# Tuning a Minibinder Against a CBS Domain Protein

The target, a CBS domain-containing protein from Streptosporangiaceae: MSVETTTAAEVMTRALVTVEPEESPLMAWELMWRAGVHHLPVVDACCRLVGVLGREDVAAHWSGGPAEQSQAVVRTLVEGRRCPRVAPDAPLSEVAALMADADCGAVPVLGPDDVLWGLVTTTDVLMALAGRRARPAGDQADDPADVKGGLFHLEPVPSVTCP

The starting 70-residue minibinder: SHLLTRFITEKQFNRLIAYFGGPDKRYEKLVKSGELLSMEVLEVKDGYIINIRVKDKSLKDEIKRVIRSQ

Modelled complex:
């Protein structure tokens, strides 16, 4: 495996838990906890990336007062920040450099019109370097009785008609 | 479009399956009409996380009611 020829699209997590910008930080925290993820992409009505919410962002929000907590939506926690992002054909070495330079644990992979296609996490990078690849589509767990996605053939939304 | 992301129990998941399944072919009709844009289900320790995108808010609200019903 070569980090100069392996692309972001080849290692990225495609099955993402995402939220609307209007979702509550409390719901976002629960989703991160339940899914065992450290980052939630925030996507708009056109599946365009608004930002990436981390556990630390929600934790810092809870350090504020109750009035601030009751009025906040996840948009306010991610807006105004520039976050690293890559195209799907970006080499993994570029992704790793961005992670190091920006001190971030996740880099969104964006298609045309900033539509979210996936997320490269530090775990994805480490697994690729260790020779442990992301599982093929349809083999997302060790348990053969896995029911996730098995009843429906829709993929996570890569792009949609914008209003 | 409107996104519904929720943790649900197995009982709630079964209600969702019944809503989309059955002889009325609701899942197929909603996909064909463009009302249901995507659906992903992730199994987690005590249930499922659903990530469902729909065209209209009314369908999002209907799905929320299905999940919440006793």
């Amino acid at each position: 495996m070569s980090v100069e020829t392996t692309t972001a699209a080849e290692v990225m997590t495609r099955a993402l838990v995402t939220v609307e910008p209007e979702e509550s930080p409390l719901m976002a925290w629960e989703l991160m906890w339940r899914a065992g993820v450290h980052h939630l992409p925030v996507v708009d009505a056109c599946c365009r990336l608004v930002g990436v919410l981390g556990r630390e962002d929600v934790a810092a929000h809870w350090s504020g007062g109750p009035a601030e907590q009751s009025q906040a939506v996840v948009r306010t926690l991610v807006e105004g920040r520039r976050c690293p992002r890559v195209a799907p054909d970006a080499p993994l070495s570029e992704v790793a450099a961005l992670m190091a330079d920006a001190d971030c644990g996740a880099v969104p992979v964006l298609g045309p019109d900033d539509v979210l296609w996936g997320l490269v996490t530090t775990t994805d990078v480490l697994m690729a370097l260790a020779g442990r690849r992301a599982r093929p589509a349809g083999d997302q767990a060790d348990d053969p009785a896995d029911v996730k996605g098995g009843l429906f053939h829709l993929e996570p939304v890569p792009s949609v008609t914008c209003p | 479009s409107h996104l519904l992301t929720r943790f649900i129990t197995e009982k709630q998941f079964n209600r969702l399956i019944a809503y989309f399944g059955g002889p009325d072919k609701r899942y197929e009709k909603l996909v064909k009409s463009g009302e249901l844009l995507s659906m992903e289900v992730l199994e987690v320790k005590d249930g499922y996380i659903i990530n469902i995108r729909v065209k209209d808010k009314s369908l999002k609200d209907e799905i929320k009611r299905v999940i919440r019903s006793q």

The site includes the target's Leu16–Glu20 loop, a helical face from Met27 to Ala35, a loop around Ala45, and a largely hydrophobic stretch from Leu151 to Leu154. All structures and binding effects here are computed predictions, not experimental findings.

Each trial swaps binder residues in the best design so far, the incumbent. The first incumbent is the starting design, which the model cannot place confidently on the target.

## Trial 1

Ile49→Trp enlarges a third-strand residue with no established contacts. As a result, predicted affinity decreases. The placement remains uncertain, so contacts cannot explain the loss.

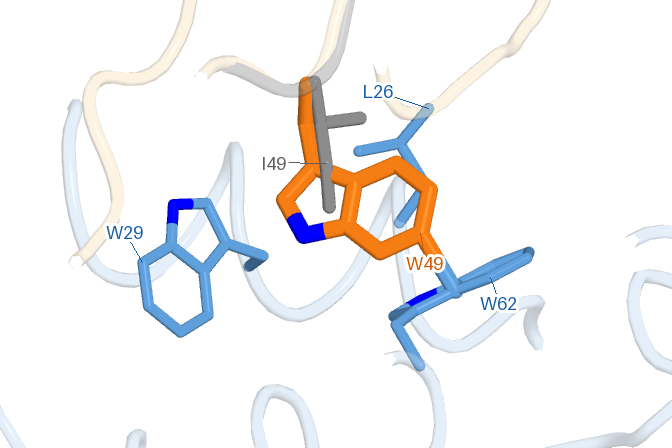
Ile49→Trp near target Leu26, Trp29 and Trp62, with the old side chain gray, the new one orange and target residues blue. Dashes in these pictures mark polar contacts in a single prediction; only those that persist from model to model count as bonds in the text.

## Trial 2

Leu3→Asn and Asn51→Tyr alter the first and third strands, where neither residue has a known partner. Predicted binding after these swaps is weaker. With no reliable pose, the cause stays unclear.

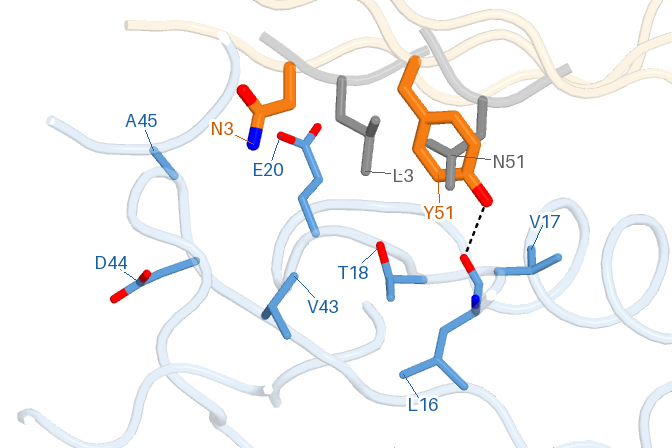
Leu3→Asn and Asn51→Tyr near target Leu16–Thr18, Glu20 and Val43–Ala45.

## Trial 3

Ser1→Met and Met39→Ile change the N-terminus and second strand, again without known contacts. The variant is predicted to bind worse. It too lacks a dependable placement to interpret.

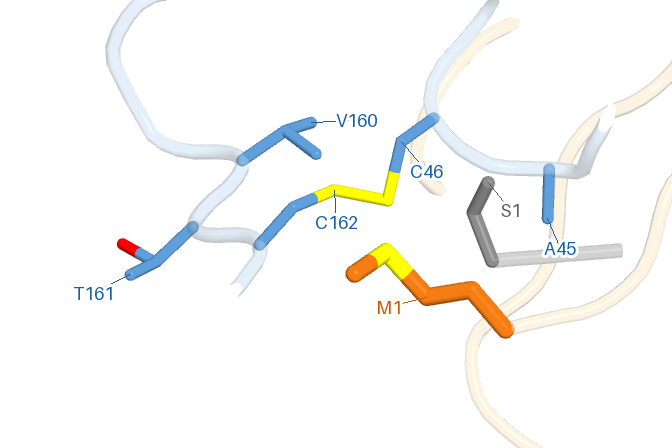
Ser1→Met near target Ala45, Cys46 and Val160–Cys162.

## Trial 4

Asn51→Gln lengthens a third-strand amide, so far without a partner, by one methylene. Predicted affinity increases greatly, and the variant becomes the incumbent. The binder now has a defined pose, with Gln51 hydrogen bonding to the backbone of target Leu16 and Thr18 and to the Thr18 side chain. The extra reach probably brings the amide to groups that asparagine cannot satisfy.

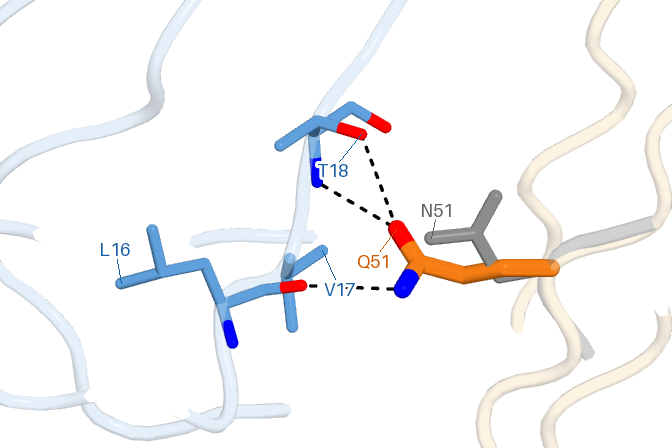
Asn51→Gln beside target Leu16, Val17 and Thr18.

## Trial 5

Arg6→Gln replaces a first-strand residue that forms a salt bridge with target Glu23 and rests on Met27. Glu43→Arg replaces a second-strand residue grazing target Lys148. Binding is predicted to be weaker. Gln6 only brushes target Leu31, and Arg43 only Ala145. The lost salt bridge is a plausible cause, though the swaps are not separated.

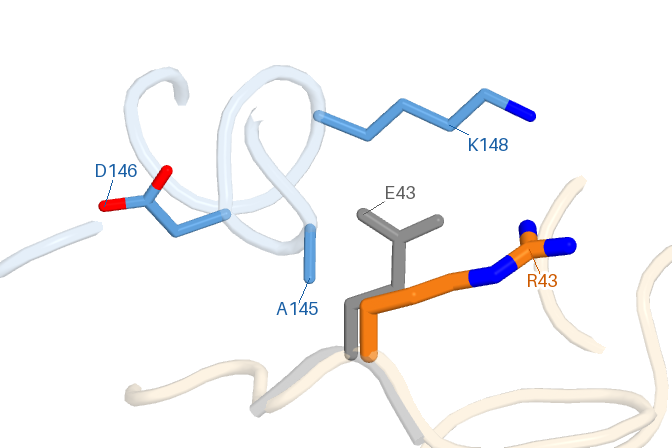
Glu43→Arg near target Ala145, Asp146 and Lys148.

## Trial 6

Val31→Trp enlarges a second-helix residue lying against target Leu154, while Leu37→Thr shortens a second-strand residue skimming Leu154 and Val157. The variant is expected to bind worse. The pose shifts: Trp31 meets target Glu155, Thr37 grazes Val160 and Thr161, and binder Val41 takes up Leu154. The bulky indole may fit poorly where valine sufficed.

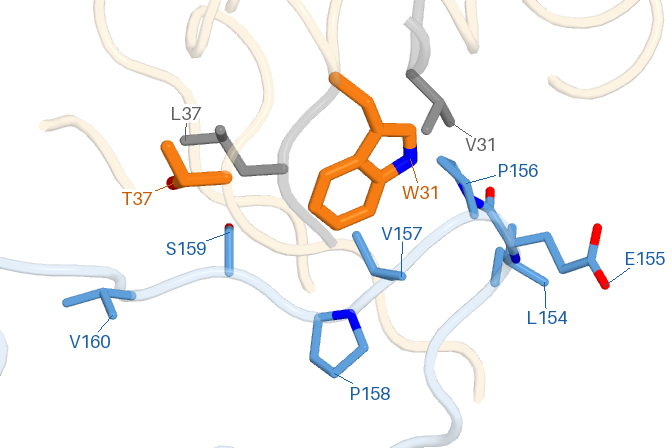
Val31→Trp and Leu37→Thr along target Leu154–Val160.

## Trial 7

Glu10→Gln neutralizes a first-helix residue paired with target Lys148, and Gln51→Ile replaces the amide bonded to target Leu16 and Thr18. Predicted affinity falls sharply. Gln10 has no lasting contact, and Ile51 leans on target Val17. Binder Leu3 gains packing on Thr18 but loses its backbone hydrogen bond to Glu20. The added packing apparently cannot replace the polar links.

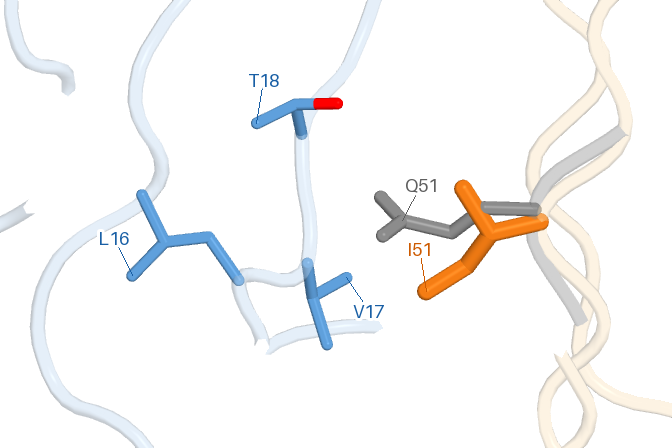
Gln51→Ile beside target Leu16, Val17 and Thr18.

## Trial 8

Leu36→His changes a loop residue grazing target Leu154, and Val41→Arg a second-strand residue grazing Asp146 and Val147. Predicted binding is stronger, and both swaps enter the incumbent. In a shifted pose, His36 brushes target Pro158 and Arg41 makes a backbone-to-backbone hydrogen bond with Phe152, although binder Leu3 loses its bond to Glu20. The new backbone pairing may explain the gain, but it does not use arginine's charge, and neither swap is tested alone.

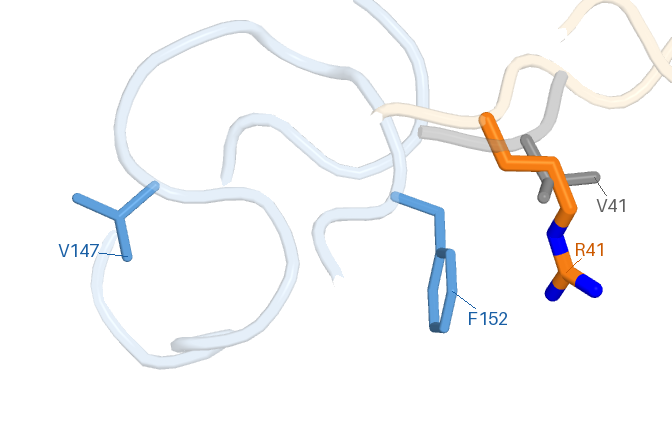
Val41→Arg near target Val147 and Phe152.

## Trial 9

Leu3→Val shortens a first-strand side chain lying across target Thr18, Val19 and Glu20. The variant is predicted to bind worse. The pose moves, and Val3 makes only glancing contact with target Glu20 and Ala45. Valine seems too short to cover this loop.

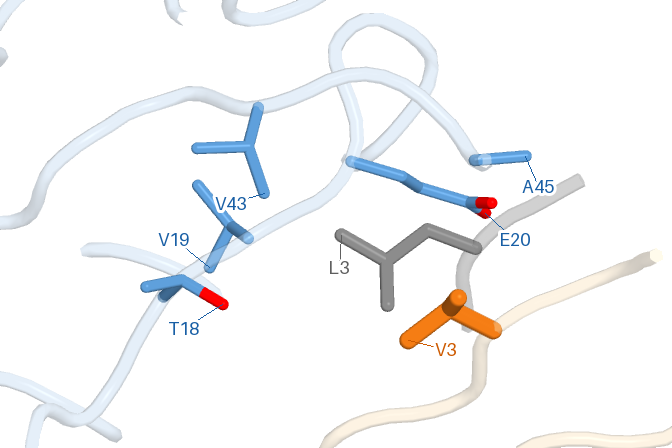
Leu3→Val near target Thr18–Glu20, Val43 and Ala45.

## Trial 10

Gln51→Ile, now alone, replaces the hydrogen bond partner of target Leu16 and Thr18. As a result, computed affinity decreases. Ile51 merely skims target Leu16–Thr18, the pose shifts, and binder Ser1 loses its bond to the Ala45 backbone. A hydrocarbon cannot satisfy the loop's polar groups, which likely explains the loss.

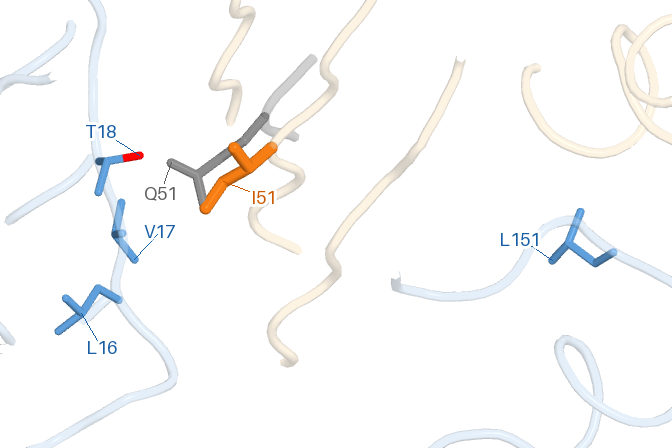
Gln51→Ile near target Leu16–Thr18 and Leu151.

## Trial 11

Leu3→Thr replaces the cover over target Thr18–Glu20. Thr5→Phe replaces a first-strand residue that hydrogen bonds to the target's Thr18 backbone and touches Leu31. Predicted binding is much weaker.

Thr3 grazes target Glu20, while Phe5 settles on Val17 and Thr18. The displaced binder gains contacts from Lys60 to Glu20 and Lys64 to Glu23, but loses those from Ser1 to Ala45, Ile49 to Val17 and Gln51 to the Thr18 backbone. The large ring may crowd a closely fitted region.

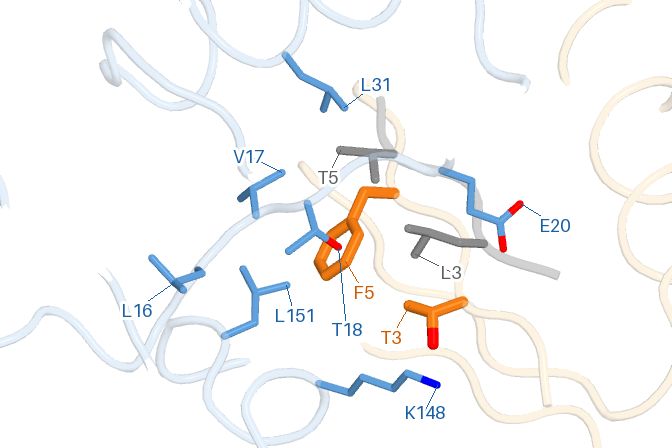
Thr5→Phe and Leu3→Thr near target Leu16–Thr18, Glu20 and Leu31.

## Trial 12

Thr5→Asn changes the same partner of target Thr18 and Leu31, and Arg53→Tyr replaces a third-strand residue brushing Thr18 and Cys47. The variant is predicted to bind far worse. No reliable pose remains. Threonine's compact pairing of hydroxyl and methyl may be hard to replace, but Tyr53 could equally be responsible.

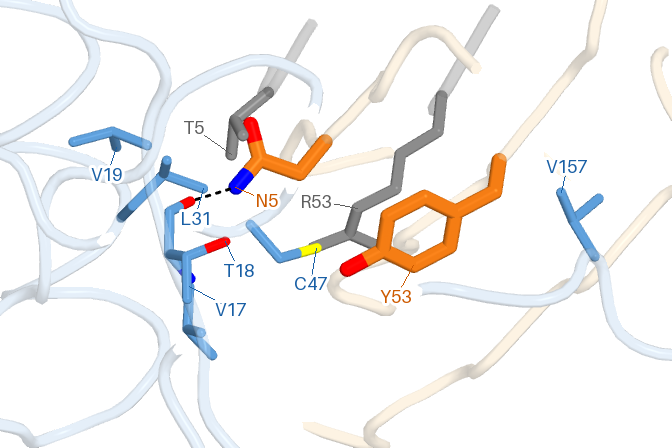
Thr5→Asn and Arg53→Tyr near target Val17–Val19, Leu31 and Cys47.

## Trial 13

Phe7→Gln removes a first-strand ring resting on target Arg34, and Arg41→Ile changes the residue paired with the target's Phe152 backbone. Predicted affinity drops steeply. The model can no longer place the binder with confidence. Two separate parts of the interface change together, so either could account for this.

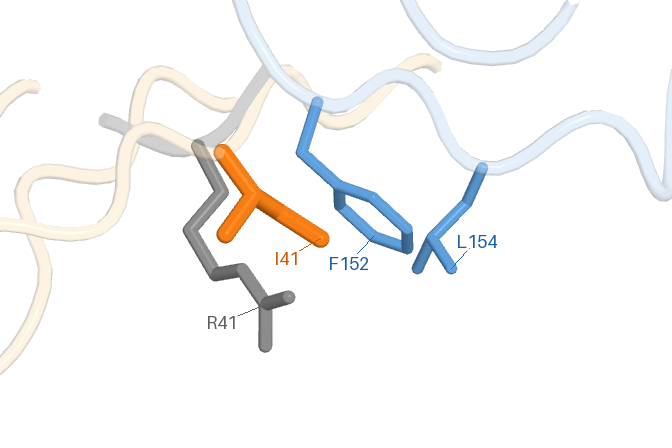
Arg41→Ile near target Phe152 and Leu154.

## Trial 14

Glu40→Arg reverses the charge of a second-strand residue lying on target Leu151, and Lys45→Asn alters a loop residue grazing Arg34. Modelled binding is weaker. Arg40 only brushes target Leu16, and Asn45 has no stable partner. As the pose shifts, binder Leu3 trades Val19 for Ala45, Leu37 reaches Phe152, and Ser1 loses its Ala45 bond. A long, positive side chain may suit position 40 poorly.

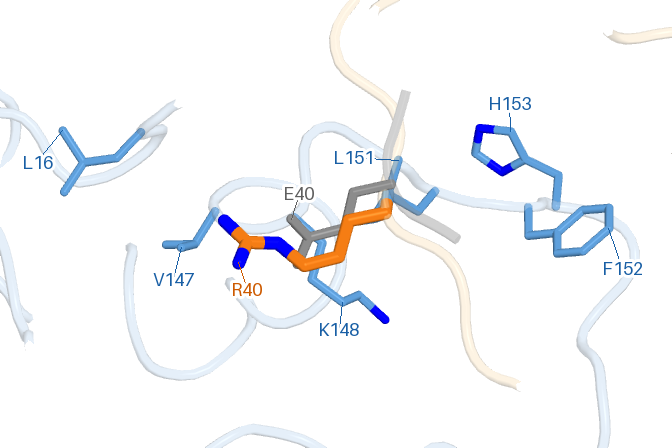
Glu40→Arg near target Leu16, Lys148 and Leu151–His153.

## Trial 15

His36→Leu restores the original loop residue in place of one grazing target Pro158, and Glu40→Asp shortens the acid lying on Leu151. The variant is predicted to bind better and becomes the incumbent.

Leu36 makes no steady contact, and Asp40 only skims target Phe152–Leu154. In the shifted pose, however, binder Phe13 meets Phe152, Tyr27 meets Leu151, and Leu3 regains its backbone bond to Glu20. The shorter acid may let the aromatic rings settle in, though the swaps' contributions are not separated.

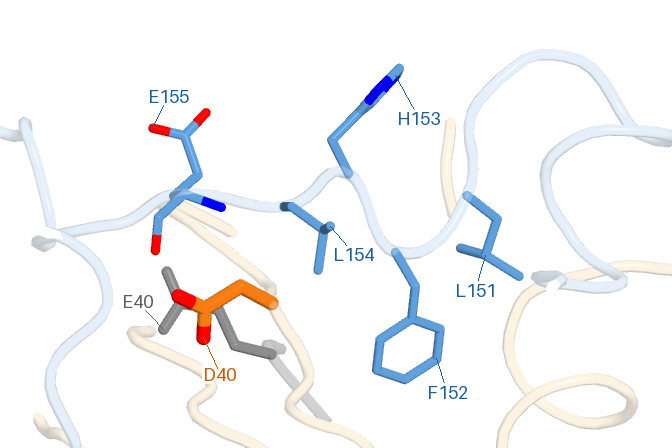
Glu40→Asp beside target Leu151–Glu155.

## Trial 16

Ser1→Ile removes the terminal hydroxyl at a position bonded to the target's Ala45 backbone. Ile17→Leu reshapes a first-helix residue touching target Lys148 and Phe152. Predicted affinity decreases. Ile1 lies against target Ala45 and Val160, while Leu17 keeps only Phe152. Binder Met39 gains Leu154, but Arg41 stops packing on Phe152. The lost hydrogen bond and the altered fit may both matter.

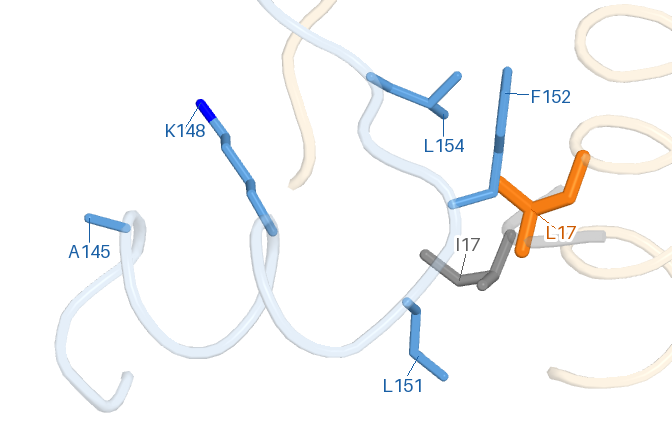
Ile17→Leu near target Ala145, Lys148, Leu151, Phe152 and Leu154.

## Trial 17

Phe7→Gln, by itself, replaces the ring resting on target Arg34. Predicted binding is much weaker. The pose becomes uncertain, as in trial 13, so this swap suffices to unsettle the complex. The ring probably offers arginine a broad packing surface, perhaps with cation–π attraction, and may also support the binder's fold.

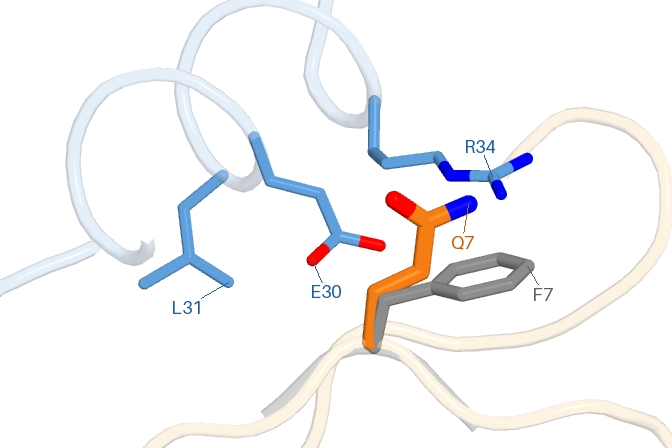
Phe7→Gln near target Glu30, Leu31 and Arg34.

## What this target wants

The best design comes from trial 15 and carries Glu40→Asp, Val41→Arg and Asn51→Gln. It has a confidently modelled interface and is predicted to bind far better than the start.

Its sequence: SHLLTRFITEKQFNRLIAYFGGPDKRYEKLVKSGELLSMDRLEVKDGYIIQIRVKDKSLKDEIKRVIRSQ

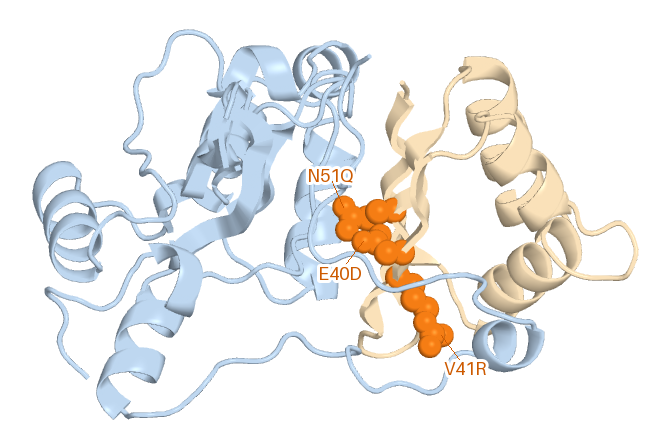
The final complex, with the target pale blue, the binder pale orange and the changed side chains as orange spheres.

The clearest preferences in the predictions come from single swaps. They favor glutamine at binder position 51 to hydrogen bond with target Leu16 and Thr18, an aromatic ring at 7 against Arg34, and leucine's reach at 3 over the Val19–Glu20 loop.

Paired swaps suggest, less firmly, a small hydroxyl at binder positions 1 and 5 for the target's Ala45 and Thr18 backbones, arginine at 6 for Glu23, a short acid at 40 and arginine at 41. In the final model, binder Phe13, Ile17, Phe20, Tyr27, Met39, Arg41 and Ile50 enclose target Leu151 and Phe152. Binder Ile49 fits among Val17, Leu31, Arg34 and Ala35, while Arg53 bonds to the Asp44–Ala45 backbone and Lys60 pairs with Glu20.

The predictions argue against trading hydrogen bonds for hydrophobic contact, shortening Leu3, removing the Phe7 ring, or placing tryptophan at 49. They favor closely fitted polar groups along the target's loop backbones and hydrophobic cover around Leu151 and Phe152.